User: The target is the DUF982 domain-containing protein from Mesorhizobium sediminum.

Target sequence: MRNAAFQRPVTVLVGLGFPRSIASVREVFAYLEDVPRLLRDEVYHATCDACRDALTERCSPQEAHDVFVAYARRRGVLLDEPLATTGLRSQGQLVRT

Starting minibinder: SNFFSYSEERQRRLLARMSPVDRELAYALIRVIEKKGENDEEKNRPPVEALMKVAGIDPEDAQ

Computed backbone of the complex, before any changes:
């Protein structure tokens, strides 16, 4: 019922800086379970809720994808995704296109 | 107070006070809320209010 696959994978840094490709909402939850407890603020929980809404089909995988991308960028762990409305802040552009 | 109970003008002013990164997240959360519809009875945190709180944005300052 709920693989909730993304059209494109999202790449994030995990652990000692290893890239991890996240291709579905289920994989987002695996990532979120590894977030340190100190970093689990109200925004973390709102992100979890949005992903849960996609698993229960209250919104599409695309809406959950966009929430997770924004969350990962806010955390500074997103690779290869410029800001949707402002490409000027693409500090990761040298990582690869 | 609930973000969606504010006027559209106040909503715009609150969003304009966010950093670009916070605003991207706010818009993504707003799209989720819009897809859920008004009749969704499952209780969730108020996600835009949660972001404003973490970002240090006081809704009363955007009058």
């Amino acid at each position: 019922m709920r693989n909730a696959a993304f059209q494109r994978p999202v790449t994030v840094l995990v652990g000692l800086g290893f890239p991890r490709s996240i291709a579905s909402v289920r994989e987002v939850f695996a990532y979120l379970e590894d977030v340190p407890r100190l970093l689990r603020d109200e925004v973390y929980h709102a992100t979890c809720d949005a992903c849960r809404d996609a698993l229960t089909e209250r919104c599409s995988p695309q809406e959950a994808h966009d929430v997770f991308v924004a969350y990962a960028r806010r955390r500074g762990v997103l690779l290869d995704e410029p800001l949707a409305t402002t490409g000027l802040r693409s500090q990761g552009q040298l990582v690869r296109t | 107070s609930n973000f969606f109970s504010y006027s559209e003008e106040r909503q715009r002013r609150l969003l304009a006070r966010m950093s670009p990164v916070d605003r991207e997240l706010a818009y993504a959360l707003i799209r989720v809320i819009e897809k859920k519809g008004e009749n969704d009875e499952e209780k969730n945190r108020p996600p835009v209010e949660a972001l404003m709180k973490v970002a240090g944005i006081d809704p009363e300052d955007a009058q």

All structures and binding effects here are computed estimates, with no experimental test behind them.

What does D22->R do in the binder's second helix?

Advisor: D22 forms a salt bridge with target R74. The replacement is expected to reduce affinity sharply, and no reliable binding pose emerges. Arginine probably turns an attraction into a repulsion.

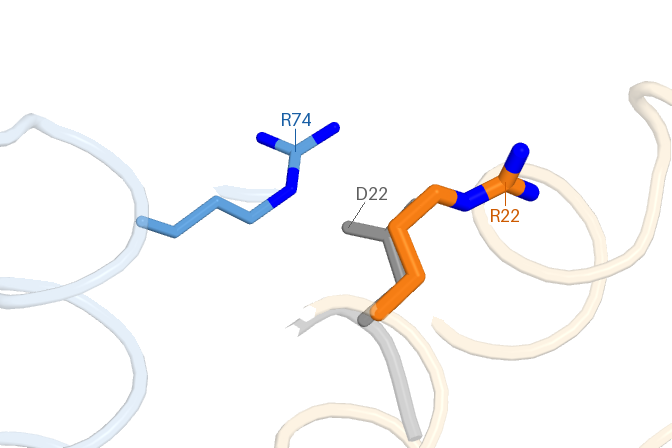
D22->R overlaid on the earlier pose near target R74, with the old side chain gray, the new one orange and target residues blue. Only one of the repeated predictions is pictured each time, with dashes for its possible hydrogen bonds; the text follows the consensus of the predictions, so the two can differ.

User: What about V32->F, further along that helix?

Advisor: V32 rests against target A50, C59 and E63. This candidate underperforms badly in silico. Phenylalanine keeps those contacts and reaches target D53, while binder K35 loses target C59. The ring may be too bulky for this partly acidic spot.

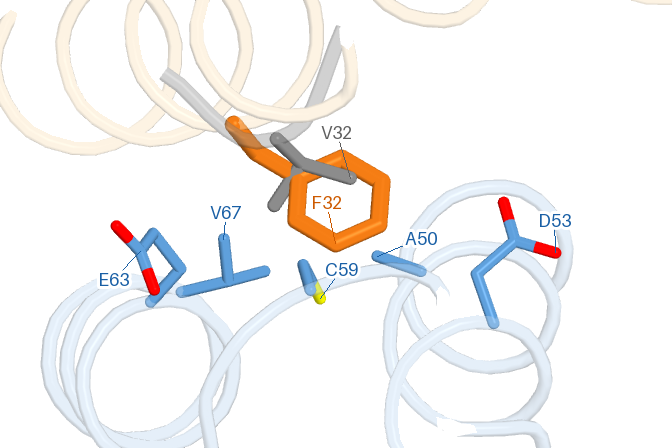
V32->F with target A50, D53, C59 and E63.

User: And E24->F + K35->Q, in the same helix?

Advisor: E24 lies against target A70 and pairs with R73, while K35 touches target C59 and E63. A large reduction in affinity is expected, and the model cannot place the binder with confidence. Losing the salt bridge may matter, but the replacements cannot be judged separately.

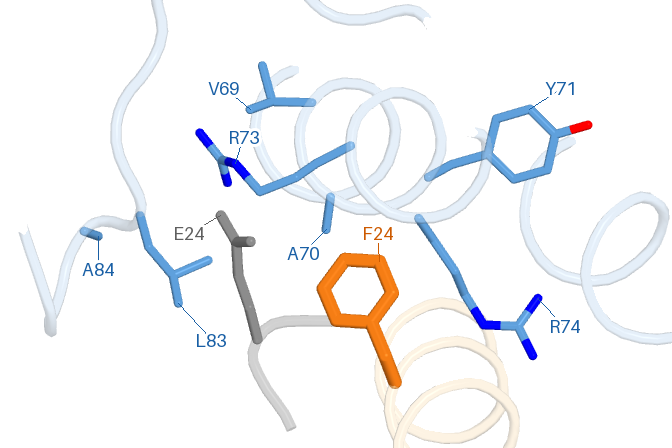
E24->F overlaid on the earlier pose near target A70 and R73.

User: How does K53->F fare in the third helix?

Advisor: K53 makes a salt bridge with target E42. The candidate outperforms the start in silico and becomes the best design so far. F53 lies against target E42 and V43, and the pose shifts. Binder L25 now reaches target V43, and binder K36 pairs with target D49, although binder V32 and L51 lose contacts. Covering the nonpolar V43 in this new pose plausibly outweighs the lost charge pair.

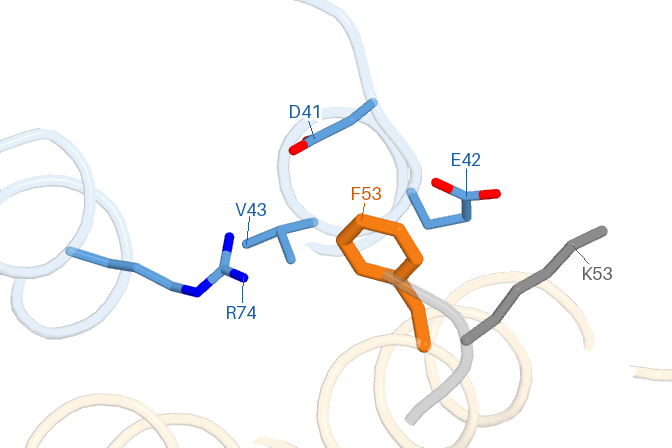
K53->F with target D41, E42 and V43.

User: With F53 carried forward, what about Y27->I + K43->Q?

Advisor: Y27, in the second helix, touches target V95. K43, in the third, sits against the like-charged target R58. Expected affinity is about unchanged, so neither replacement is kept. I27 has no stable contact, and Q43 only grazes target D49 and R58. Both positions may be peripheral.

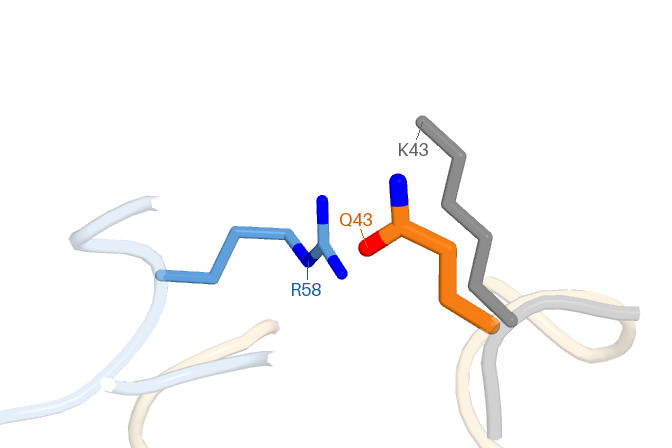
K43->Q with target R58.

User: What happens with E24->D + L29->M in the second helix?

Advisor: E24 contacts target A70 and R73, and L29 rests on target V67. The pair falls far short of the best design so far in silico. D24 loses the salt bridge, probably because aspartate is too short, and M29 meets target A46 instead of V67. Either change could be responsible.

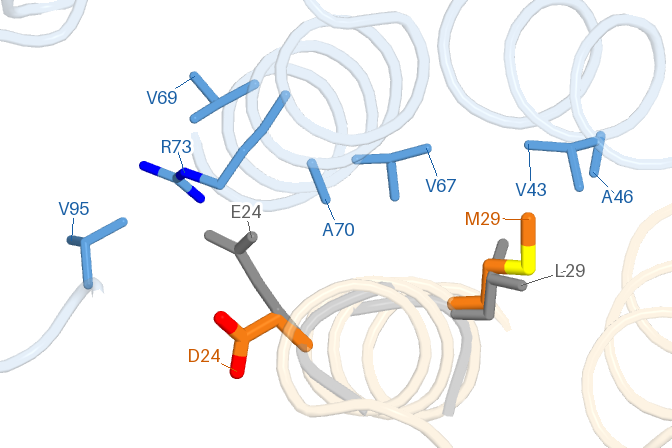
E24->D + L29->M with target A46, V67, A70 and R73.

User: And K36->E + A50->M?

Advisor: K36, in the second helix, pairs with target D49 and D53. Binder A50, in the third, touches target E42. Together the replacements are expected to reduce affinity greatly. E36 loses its salt bridges and puts a negative charge beside target D53, while M50 still touches E42. Charge reversal is the likelier cause, though it is not isolated.

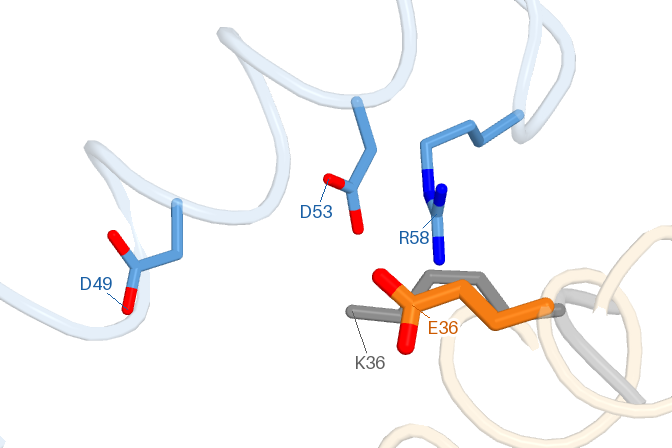
K36->E with target D49, D53 and R58.

User: What does R31->P + F53->M do?

Advisor: R31, in the second helix, forms a salt bridge with target D66, and F53 covers target E42 and V43. This candidate underperforms by a wide margin in silico, with no dependable pose. Proline removes the charge and tends to break helices, and losing the aromatic ring may add to the cost.

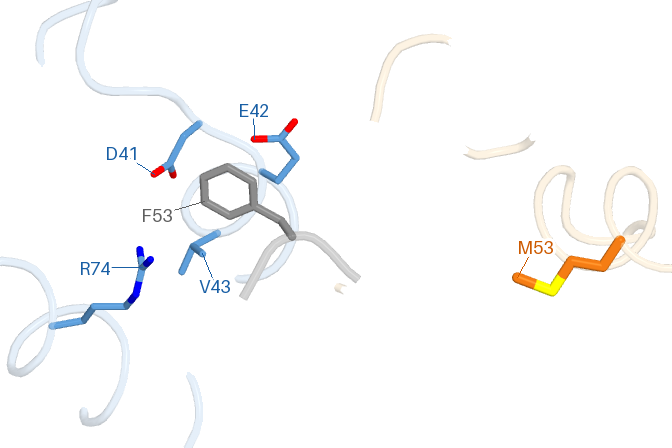
F53->M overlaid on the earlier pose near target E42 and V43.

User: What about Y27->I alone?

Advisor: Y27 touches target V95. The candidate performs on a par with the best design so far in silico and is not adopted. Isoleucine makes no lasting contact, suggesting that the tyrosine's contribution is small.

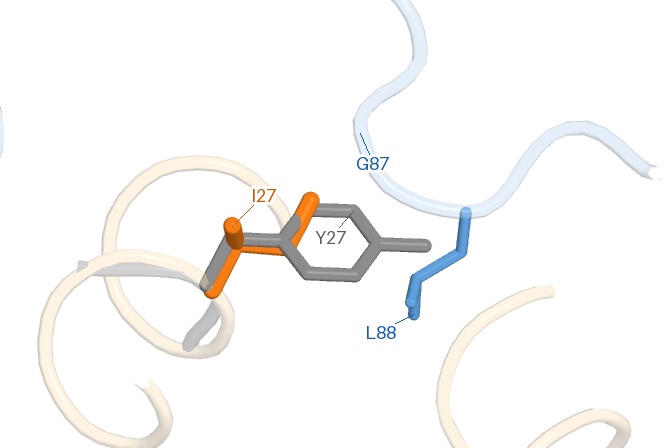
Y27->I with target G87 and L88, the old binder overlaid on the new pose.

User: And K43->E alone?

Advisor: K43 lies against the positive target R58. No real change in affinity is expected, so lysine stays. E43 gains a salt bridge with R58 but also approaches the negative target D53, and the effects may cancel.

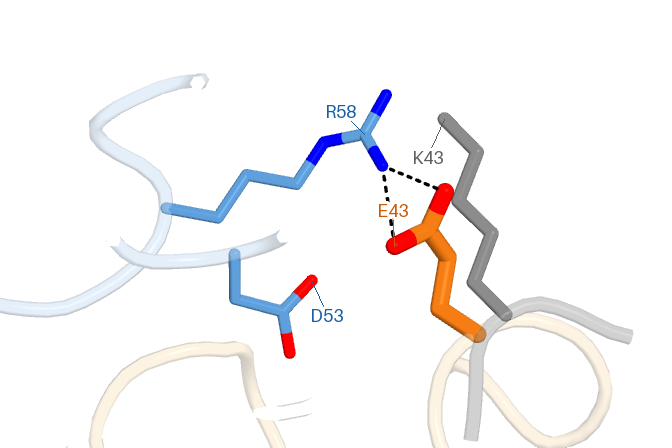
K43->E with target D53 and R58.

User: How does Y27->R compare?

Advisor: It replaces the ring touching target V95 with a flexible, charged chain. The result is about level in silico, and Y27 remains. Like isoleucine, arginine finds no steady partner, so this position appears tolerant.

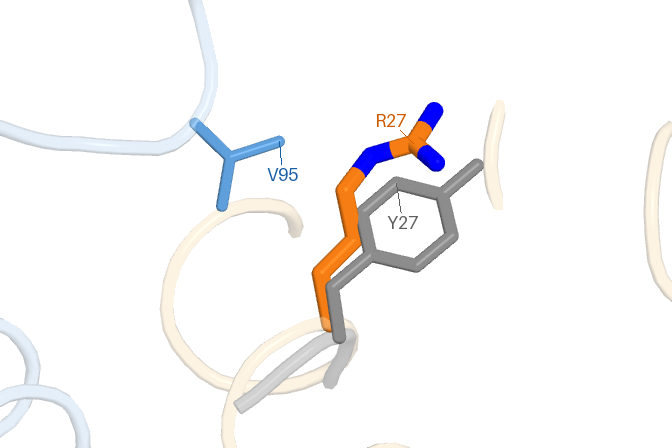
Y27->R with target V95.

User: What about R23->L + V32->K in the second helix?

Advisor: R23 has no consistent target contact, while V32 sits against target E63. Expected affinity drops steeply, and the pose becomes uncertain. Lysine might seem to suit E63, but, like phenylalanine, it may be too large here. An effect of L23 cannot be excluded.

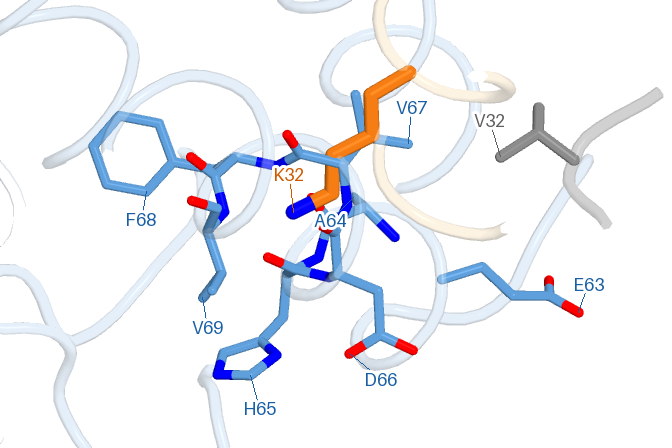
V32->K overlaid on the earlier pose near target E63 and V67.

User: And L25->S + K35->V, also in that helix?

Advisor: L25 contacts target V43 and A70, and K35 touches target C59 and E63. The candidate heavily underperforms in silico, without a trustworthy pose. Small, polar serine probably leaves a nonpolar patch uncovered, and valine favors helices less than lysine does. Their shares are unknown.

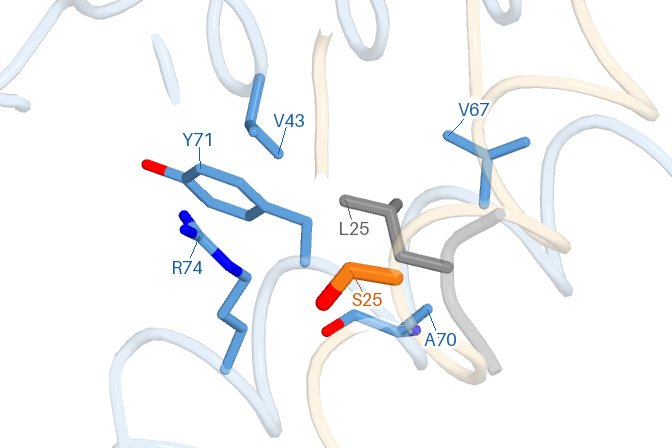
L25->S overlaid on the earlier pose near target V43 and A70.

User: What does A28->F + F53->W do?

Advisor: A28, in the second helix, sits against target D66 and V67, while F53 lies on target E42 and V43. The pair is expected to reduce affinity severely, and no convincing complex forms. Both side chains grow, and a ring in alanine's narrow space seems especially likely to clash.

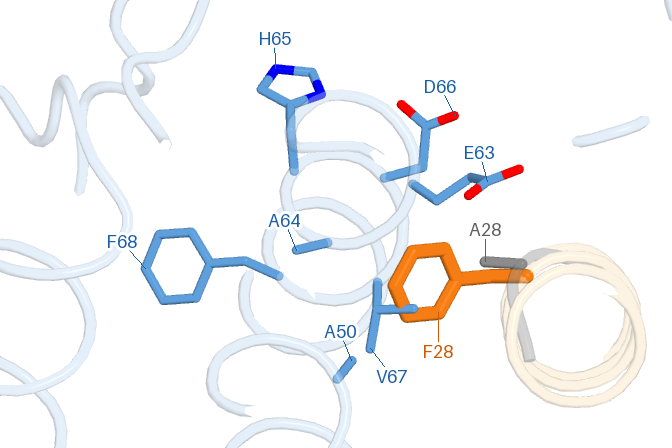
A28->F overlaid on the earlier pose near target D66 and V67.

User: How about R31->L + V54->E?

Advisor: R31 pairs with target D66, and V54, in the third helix, only brushes target V43 and R74. In silico, this candidate underperforms greatly and has no settled pose. Leucine suits a helix but cannot form the salt bridge, hinting that the charge matters. A new acid near the nonpolar target V43 could also be costly.

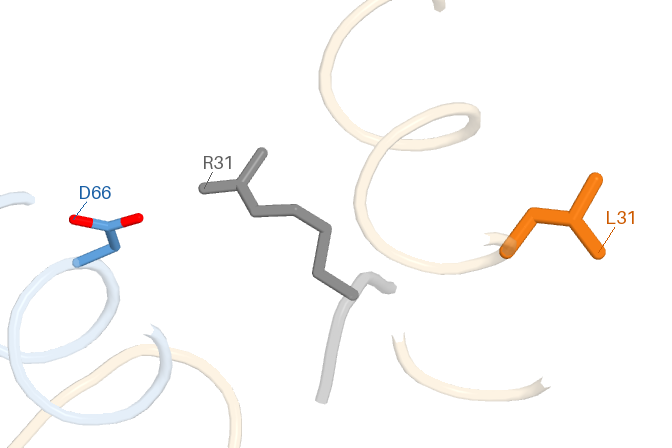
R31->L overlaid on the earlier pose near target D66.

User: And L25->V + K35->A?

Advisor: L25 rests on target V43 and A70, and K35 on target C59 and E63. The pair is expected to enhance affinity and becomes the best design so far. V25 keeps leucine's contacts and adds target R74, while A35 scarcely meets the target. Binder V32 regains target A50, F53 reaches target D41, and binder K43 leaves target R58. Smaller side chains may let the helix settle closer, with valine staying nonpolar, unlike serine. Neither replacement can be credited alone.

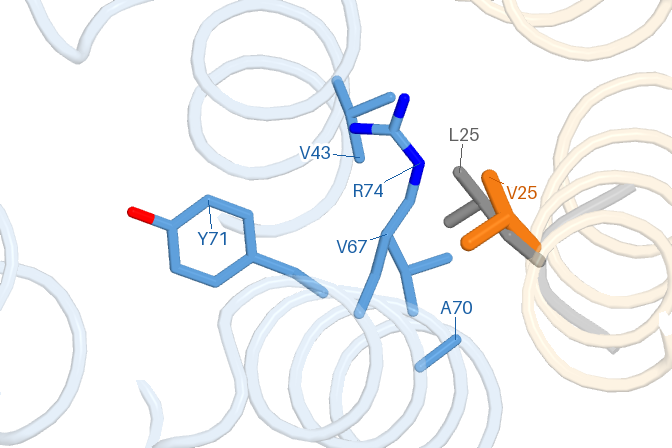
L25->V with target V43, A70 and R74.

User: Keeping those, what about E24->Q + E49->Y?

Advisor: E24 touches target A70 and pairs with R73, while E49, in the third helix, just skims target E42. A large loss of affinity is expected, and the binder has no well-defined placement. Glutamine keeps the length but lacks the charge. Every candidate that replaces E24 fares poorly, though each carries another replacement too.

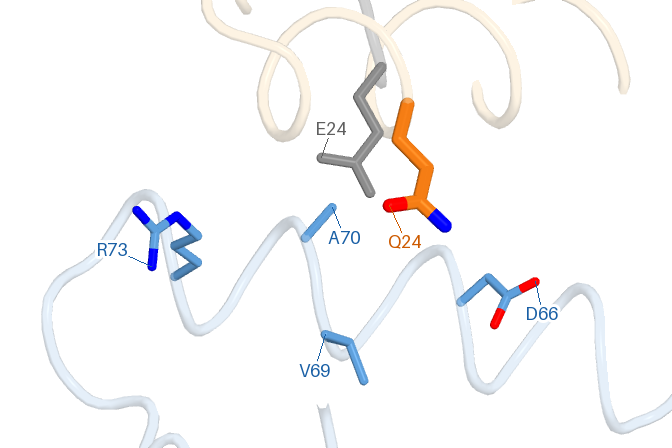
E24->Q overlaid on the earlier pose near target A70 and R73.

User: Which design is best overall, and what does this target want?

Advisor: The best carries L25->V + K35->A + K53->F. It far outperforms the start in silico, with a confidently modelled interface.

Final sequence: SNFFSYSEERQRRLLARMSPVDREVAYALIRVIEAKGENDEEKNRPPVEALMFVAGIDPEDAQ

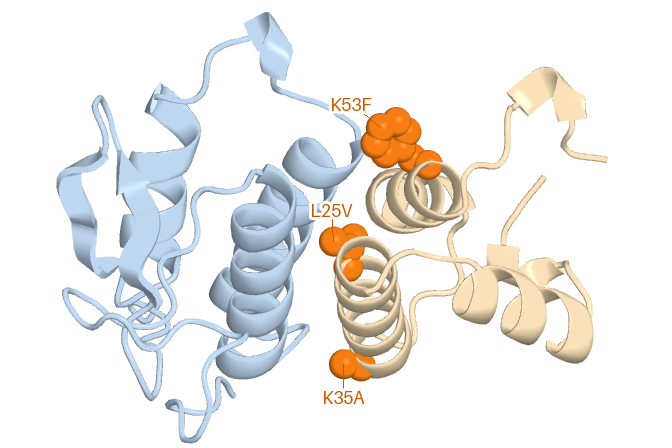
The final complex, with the target pale blue, the binder pale orange and side chains that differ from the start as orange spheres.

The predictions favor a second helix with matched charges: binder D22 for target R74, E24 for R73, R31 for D66, and K36 for D49 and D53. Among these they favor compact nonpolar residues: binder V25 against target V43 and A70, A28 and L29 against V67, and V32 against A50 and E63. In the third helix, they favor phenylalanine at binder position 53, over target D41, E42 and V43. Binder positions 27 and 43 appear tolerant, and alanine can serve at 35 alongside V25.

They argue against removing or reversing the paired charges, shortening E24, adding bulk at 28 or 32, making 25 polar, or putting proline within the helix. Only the warnings about D22->R and V32->F rest on single replacements; the others are inferred from pairs.